# Minibinder substitutions against a Leptospira VapC toxin

A phenylalanine in a target loop, just past an exposed strand, marks this site on a type II toxin-antitoxin system VapC family toxin from Leptospira. An 80-residue minibinder pairs its own C-terminal strand with that strand and lays its second helix across the neighboring surface.

Target sequence: MNYLIDTHCILWCISDPEKLSKNVLKIIENSSNRIIVSSISLWEIALKIRLKKLEISGFKEENIPELLTKMNIEIMDFSGDEAILFSKFELLDHKDPFDLFLIYLSIKRNYTLISRDSVISKMKLKGFKTIW

Starting binder: VLADEGERRLEERRAAGETGYNDNVLYLLVRQARVLQRQAARRPTPRVLRQIERLERIIRDLLYGPQDPELNRPARVRWR

Structure prediction before any mutation:
């Protein structure tokens, strides 16, 4: 199974893995699953640090890609076509643009989105799968 | 083997209140290693054995490799 994790989950893997649900921990521990981070989530982390909206300590943001690789978590880039065609993606509520892009990518790639956000888990979109 | 030592180190460091981000990474790696060890006990395929070898290298490096002083401090994330 292919799972896309959101930005909070990336940071929790490194800072507070006990905040991951039992379901998410079981998914991560099973080597037959692909656990995927979008490069847009890494860019969000960098942007939020620049804007002083995210503070991290005890580790450095430049170490995140290496830490993900150590944990068998794959970093996925997206194409220019995927980026621009987000303009055609319609969603009925007003969400953080990074969340919207992750939802869009998960549908486009047929991944299951791992997110704790209750608003995201309640969405009923064609082809959208989520778990926590 | 290395997963057992990793788990023991985690228990000691948590009891002492001294976990850093390497300990959090080790926590997830030990969980992955336990699942693979159970799979290998049932059916030791080449894929499973290669994954165990990979995890053991990473765990060994976390346990015995060079230590970054920042790894002795709790990892913290604050959203504003």
């Amino acid at each position: 199974m292919n799972y896309l994790i959101d930005t909070h989950c990336i940071l929790w893997c490194i800072s507070d893995p006990e905040k991951l649900s039992k379901n998410v921990l079981k998914i991560i521990e099973n080597s037959s699953n692909r656990i995927i981070v979008s490069s847009i989530s890494l860019w969000e982390i960098a942007l939020k640090i620049r804007l002083k909206k995210l503070e991290i300590s005890g580790f450095k943001e430049e170490n995140i890609p290496e830490l993900l690789t150590k944990m068998n978590i794959e970093i996925m880039d997206f194409s220019g076509d995927e980026a621009i065609l987000f303009s055609k993606f319609e969603l009925l509520d007003h969400k953080d643009p990074f969340d919207l892009f992750l939802i869009y990518l998960s549908i486009k790639r047929n991944y299951t989105l791992i997110s704790r956000d209750s608003v995201i888990s309640k969405m009923k979109l064609k082809g959208f799968k989520t778990i926590w | 083997v290395l997963a057992d030592e990793g788990e023991r180190r985690l228990e000691e460091r948590r009891a002492a209140g001294e976990t850093g981000y390497n300990d959090n990474v080790l926590y997830l790696l030990v969980r992955q290693a336990r699942v693979l060890q159970r799979q290998a006990a049932r059916r030791p395929t080449p894929r499973v054995l290669r994954q165990i070898e990979r995890l053991e290298r990473i765990i060994r490096d976390l346990l015995y490799g060079p230590q970054d002083p920042e790894l002795n401090r709790p990892a913290r994330v604050r959203w504003r």

All structures and outcomes here are computed predictions, and none is a measurement. Each design is compared with its parent, the best design so far, which stays unchanged unless a replacement is stated.

## 1. Y21Q + V25R + R54V

In binder helix 2, Y21 rests against target F59 and L67, and V25 against target M71. Binder R54, in helix 3, hydrogen bonds to the target's T69 backbone. The combination is predicted to be strongly deleterious. No reliable binding pose emerges, so the new contacts are unknown. Polar side chains may suit this hydrophobic patch poorly, but no single substitution can be blamed.

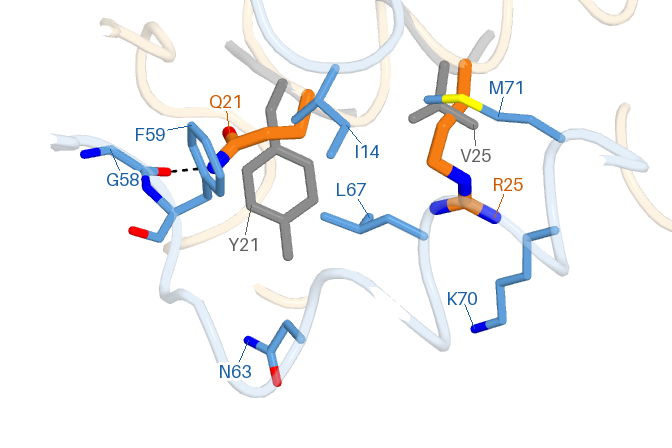
Y21Q and V25R near target F59, L67 and M71, with old side chains gray, new ones orange and target residues blue. The close-ups each come from a single predicted structure, whose polar contacts are dashed; the text goes by what most predictions agree on, which may be fewer bonds.

## 2. A75I

Binder A75, in the loop before the strand, nestles against target S15 and F59. With isoleucine, the design is predicted to bind worse. The side chain also reaches target I14, but binder V77 loses target I56 and F59, suggesting that the bulk displaces the strand.

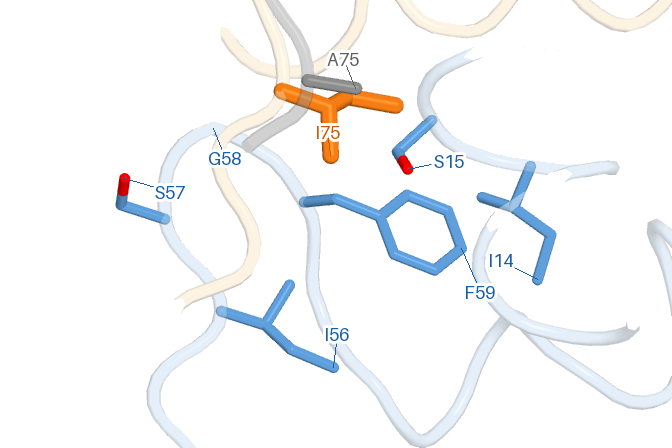
A75I among target I14, S15, I56 and F59.

## 3. Q39H

Binder Q39, in helix 2, grazes target N30 and S31. The substitution is predicted to be neutral. Histidine only brushes N30, so the position is probably too peripheral to matter.

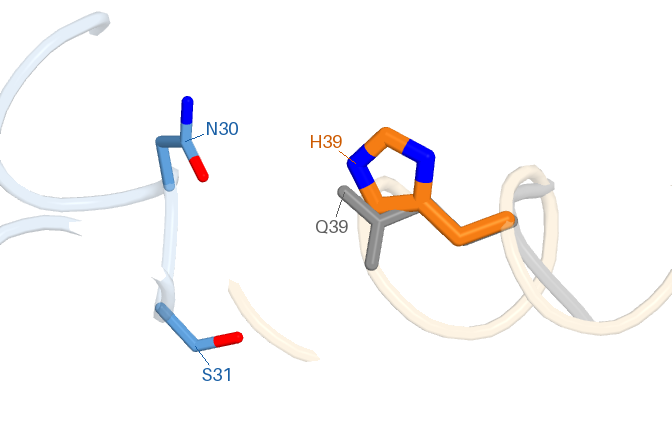
Q39H beside target N30 and S31.

## 4. L10Y

Binder L10, in helix 1, has no lasting contact with the target. Tyrosine is computed to be favorable, and this design becomes the parent. Y10 hydrogen bonds to target E18, and binder N24 settles against target S15. The gain likely comes from a hydroxyl that can reach the carboxylate, which leucine cannot offer.

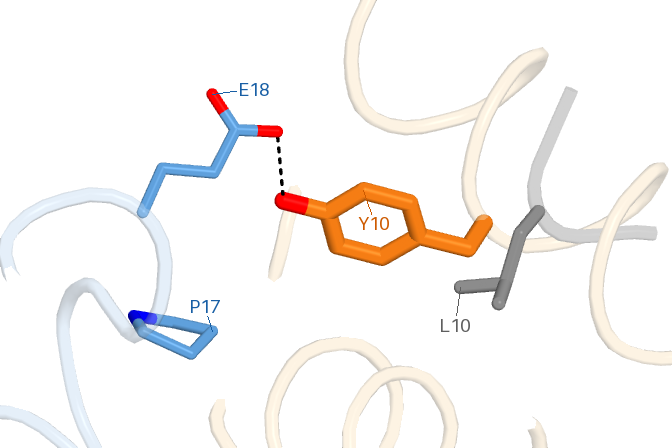
L10Y with target P17 and E18.

## 5. R76I

In the binder's strand, R76 forms a backbone hydrogen bond with target S57. Isoleucine is expected to make little difference. The bond persists, as suits an interaction that does not use the side chain.

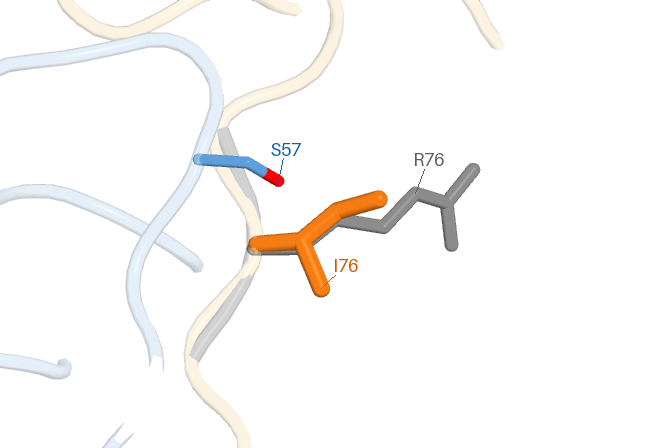
R76I opposite target S57.

## 6. R78K

Further along the strand, binder R78 pairs its backbone with that of target E55. Predicted binding is essentially unchanged. Lysine preserves both the pairing and the positive charge, which probably explains the tolerance.

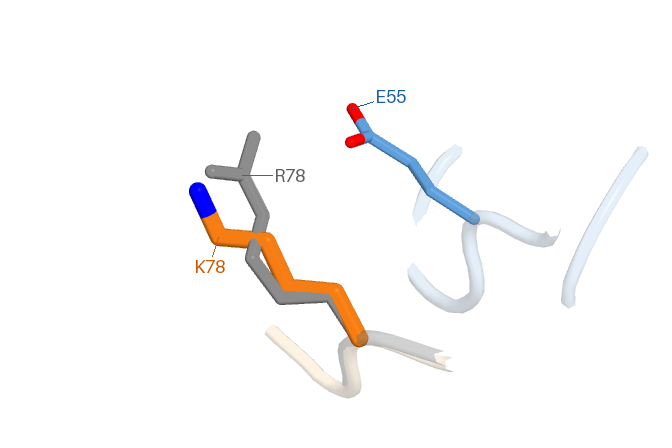
R78K opposite target E55.

## 7. Y21F + L28K + R80K

Binder Y21 contacts target F59 and L67, while L28, on the same helix, contacts target C13 and P17. The binder's terminal R80 bonds to the backbone of target K53 and forms a salt bridge with target E55. Together, the substitutions are predicted to destabilize the complex.

F21 leaves F59 and lies against target I14, L67, K70 and M71. K28 shifts to target I28 and M71, and K80 keeps the backbone bond without the salt bridge. Placing a charge in a hydrophobic spot is one plausible cost, though the three effects cannot be separated.

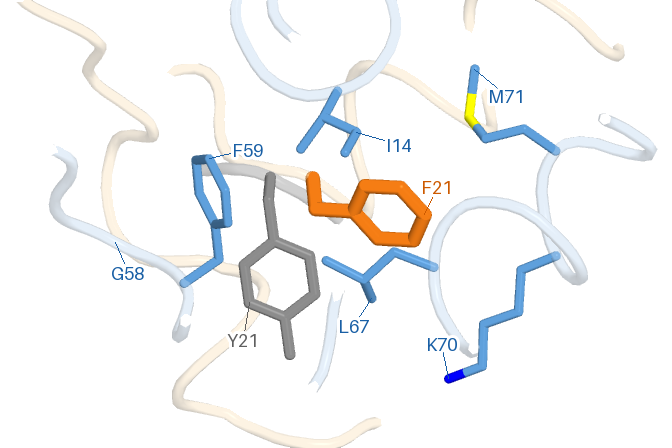
Y21F among target I14, F59, L67, K70 and M71.

## 8. A75L

The methyl group of binder A75 sits against target S15 and F59. Leucine is expected to hurt greatly. Like isoleucine, it reaches target I14 while binder V77 loses target F59. Both results suggest a space too tight for a large side chain.

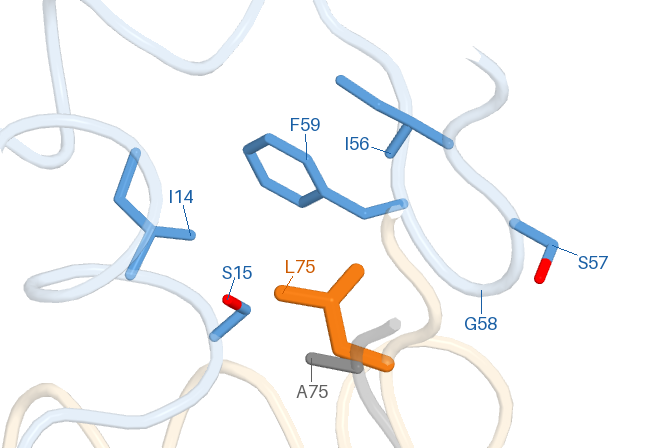
A75L among target I14, S15 and F59.

## 9. Y21L + Q51S + P74N

Binder Y21 leans on target F59 and L67. In this parent, Q51 in helix 3 only skims target S31, as loop residue P74 does target S57 and G58. The set is computed to be unfavorable. L21 retains both partners and adds target I14, S51 makes no consistent contact, and N74 stays marginal. These contacts do not readily explain the loss.

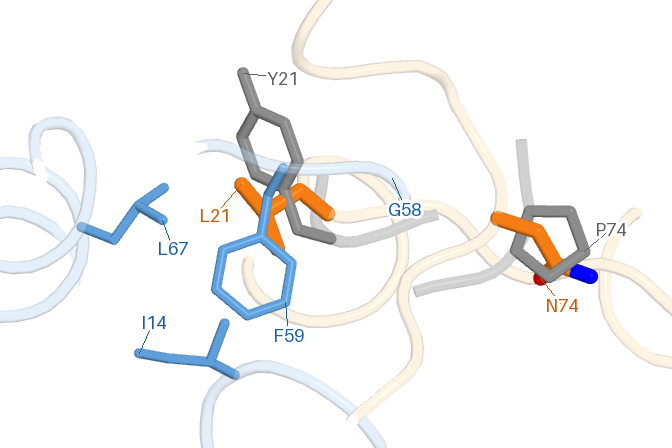
Y21L and P74N with target I14, G58, F59 and L67.

## 10. R31Y

Binder R31, in helix 2, lies along target L25 and E29 and forms a salt bridge with the latter. Tyrosine is predicted to be deleterious. It touches only E29, without the charge pairing, and binder V25 and Q32 lose their contacts with target M71. The rigid ring may disturb how the whole helix sits.

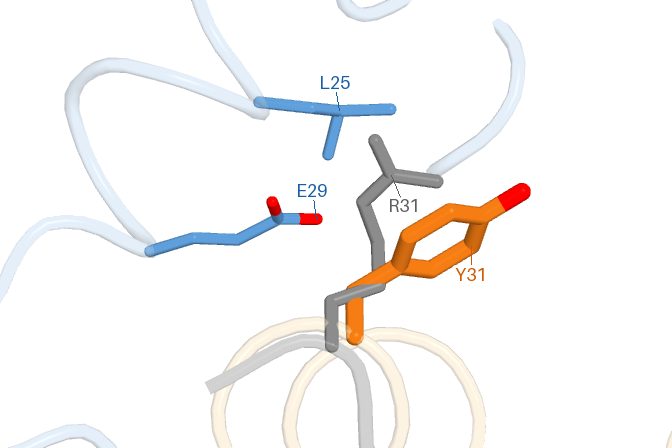
R31Y beside target L25 and E29.

## 11. Y21A

This substitution removes the binder ring that rests on target F59 and L67. The design is predicted to bind far better and becomes the parent, retaining L10Y. A21 makes only glancing contact with the target, but binder L28 gains target M71 and binder L71 gains target N63. A small residue probably relieves crowding and lets the surrounding binder surface fit more closely.

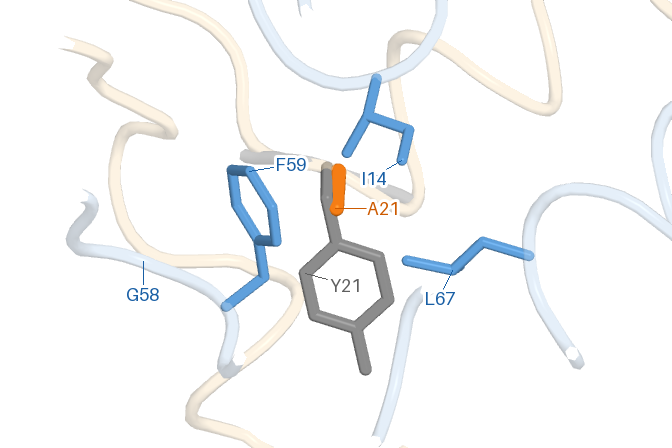
Y21A near target I14, G58, F59 and L67.

## 12. V1S + L29V + E70Y

Binder V1 has no regular target partner, L29 in helix 2 lightly touches target K70 and M71, and loop residue E70 contacts target G58. The trio is predicted to stabilize the complex, and all three substitutions enter the parent.

Y70 hydrogen bonds to the G58 backbone and spreads across target G58, F59 and K60, while binder V25 gains target K70. S1 and V29 behave like their predecessors. The ring's broader contact could explain the gain, but no design tests it alone.

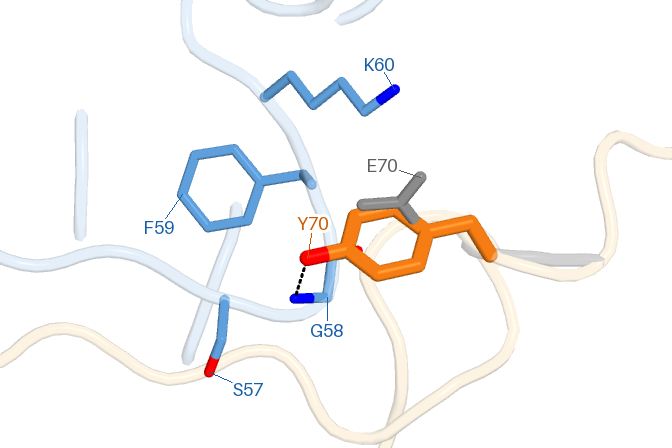
E70Y alongside target G58, F59 and K60.

## 13. R31K

Binder R31 contacts target L25 and pairs its charge with target E29. Lysine is predicted to be neutral. It merely brushes E29, so the salt bridge appears dispensable, and the earlier tyrosine penalty more likely reflects shape.

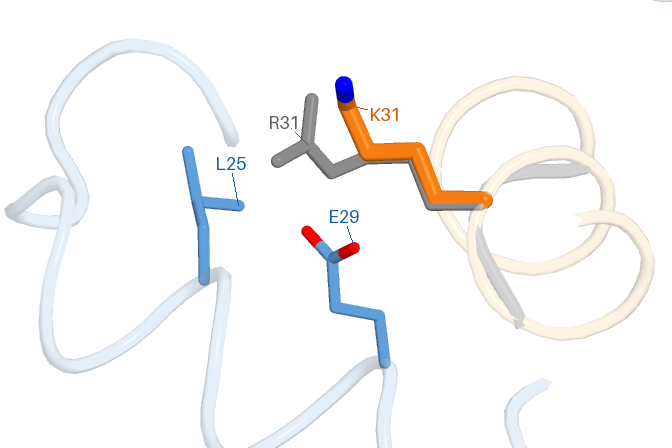
R31K beside target L25 and E29.

## 14. V35Y

Binder V35, in helix 2, touches target E29. Tyrosine is expected neither to help nor to hurt. It adds a hydrogen bond to target N30, and binder R38 forms a salt bridge with E29. Competition from water may leave these polar contacts with little net value.

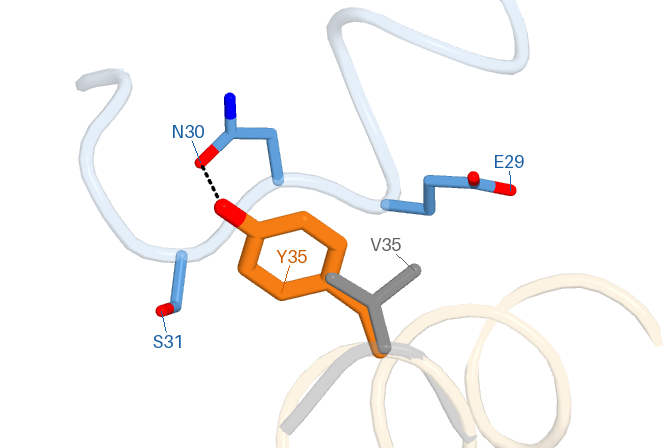
V35Y with target E29, N30 and S31.

## 15. A3T

Binder A3, in helix 1, lies away from the interface. The computed effect of threonine is negligible, consistent with its also being out of the target's reach.

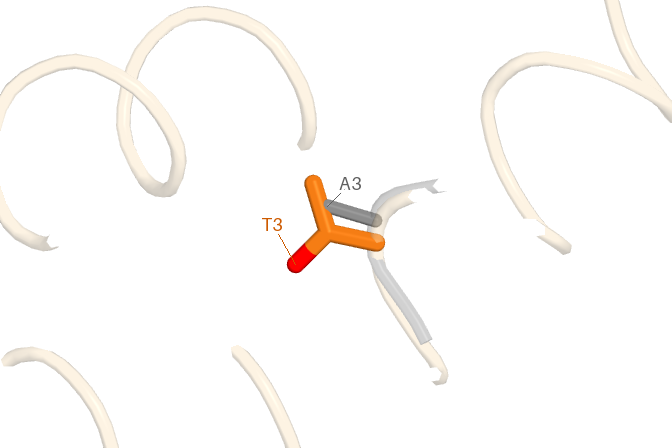
A3T, with no target residue near enough to show.

## 16. L28M

Binder L28 fits against target C13, P17 and M71. The methionine design is predicted to bind about as well as the parent. M28 trades C13 for target L25 and I28, apparently an even exchange of hydrophobic contacts.

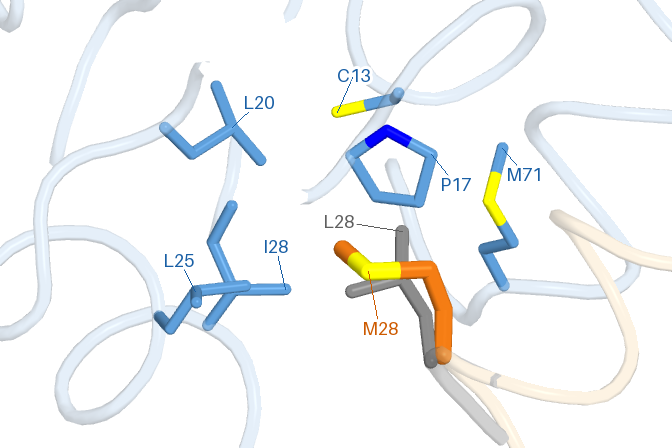
L28M among target C13, P17, L25, I28 and M71.

## 17. N24V + R78A + W79M

Binder N24, in helix 2, hydrogen bonds to the backbone of target I14 and S15. On the strand, R78 pairs with target E55, while W79 contacts target T7, H8, L11 and L54 and hydrogen bonds to H8. The combination is predicted to be deleterious.

A78 keeps the backbone pairing. V24 stays in contact but lacks the hydrogen bonds, and M79 retains only L54. The losses at positions 24 and 79 are plausible causes, though their shares are unknown.

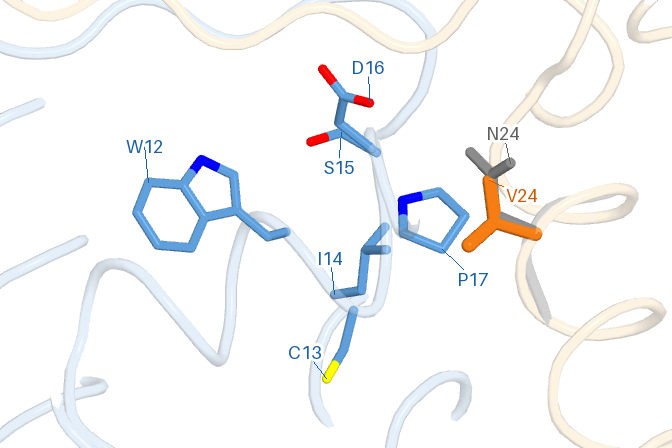
N24V near target I14, S15 and P17.

## 18. Q39S

Binder Q39 has only a faint contact with target S31. Serine is computed to be neutral. The contact lapses, again suggesting that this position contributes little.

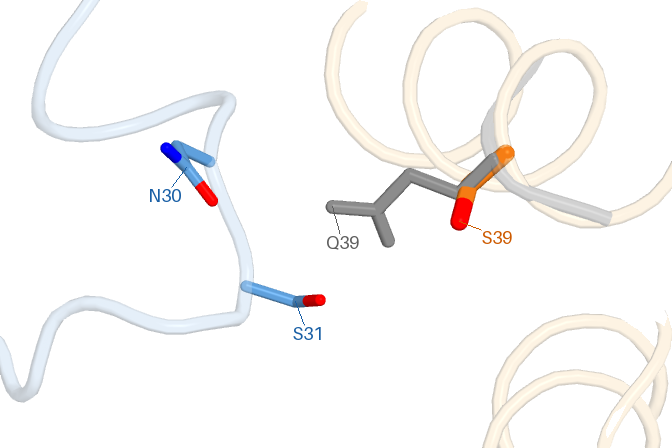
Q39S beside target N30 and S31.

## What the target wants from a binder

The best overall is design 12, which carries V1S + L10Y + Y21A + L29V + E70Y and is predicted to bind far better than the start.

Final binder: SLADEGERRYEERRAAGETGANDNVLYLVVRQARVLQRQAARRPTPRVLRQIERLERIIRDLLYGPQDPYLNRPARVRWR

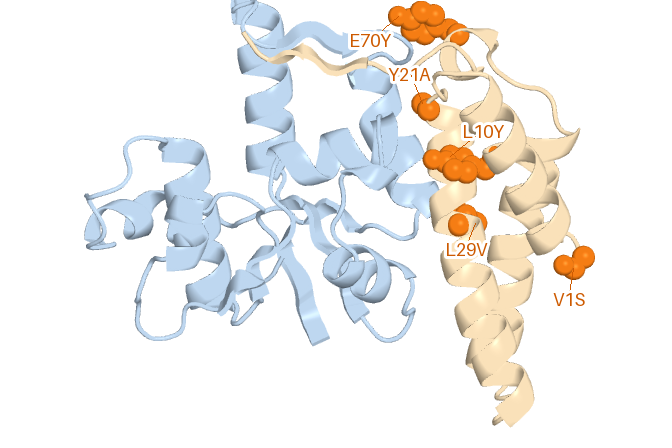
The final complex, with the target pale blue, the binder pale orange and side chains that differ from the start as orange spheres.

The predictions favor a binder whose residues 76 to 80 pair along the backbone of target K53, E55 and S57. Positions 76 and 78 tolerate the single substitutions tried. Binder V77 and W79 supply the strand's hydrophobic contacts, with the tryptophan also bonding to target H8.

On binder helix 2, the favored pattern is alanine at 21, a hydrogen-bonding asparagine at 24, a hydrophobic valine at 25, and leucine or methionine at 28. Tyrosines at binder positions 10 and 70 extend the interface to target E18 and the loop around target F59. The evidence for positions 24, 25, 70 and 79 rests on contacts and combined substitutions only.

The predictions argue against bulk at binder positions 21 and 75, both beside target F59, and against tyrosine at 31, where arginine or lysine serves. More tentatively, they disfavor charge at 25 and 28. Extra polar contacts around target E29 and N30 bring no computed benefit.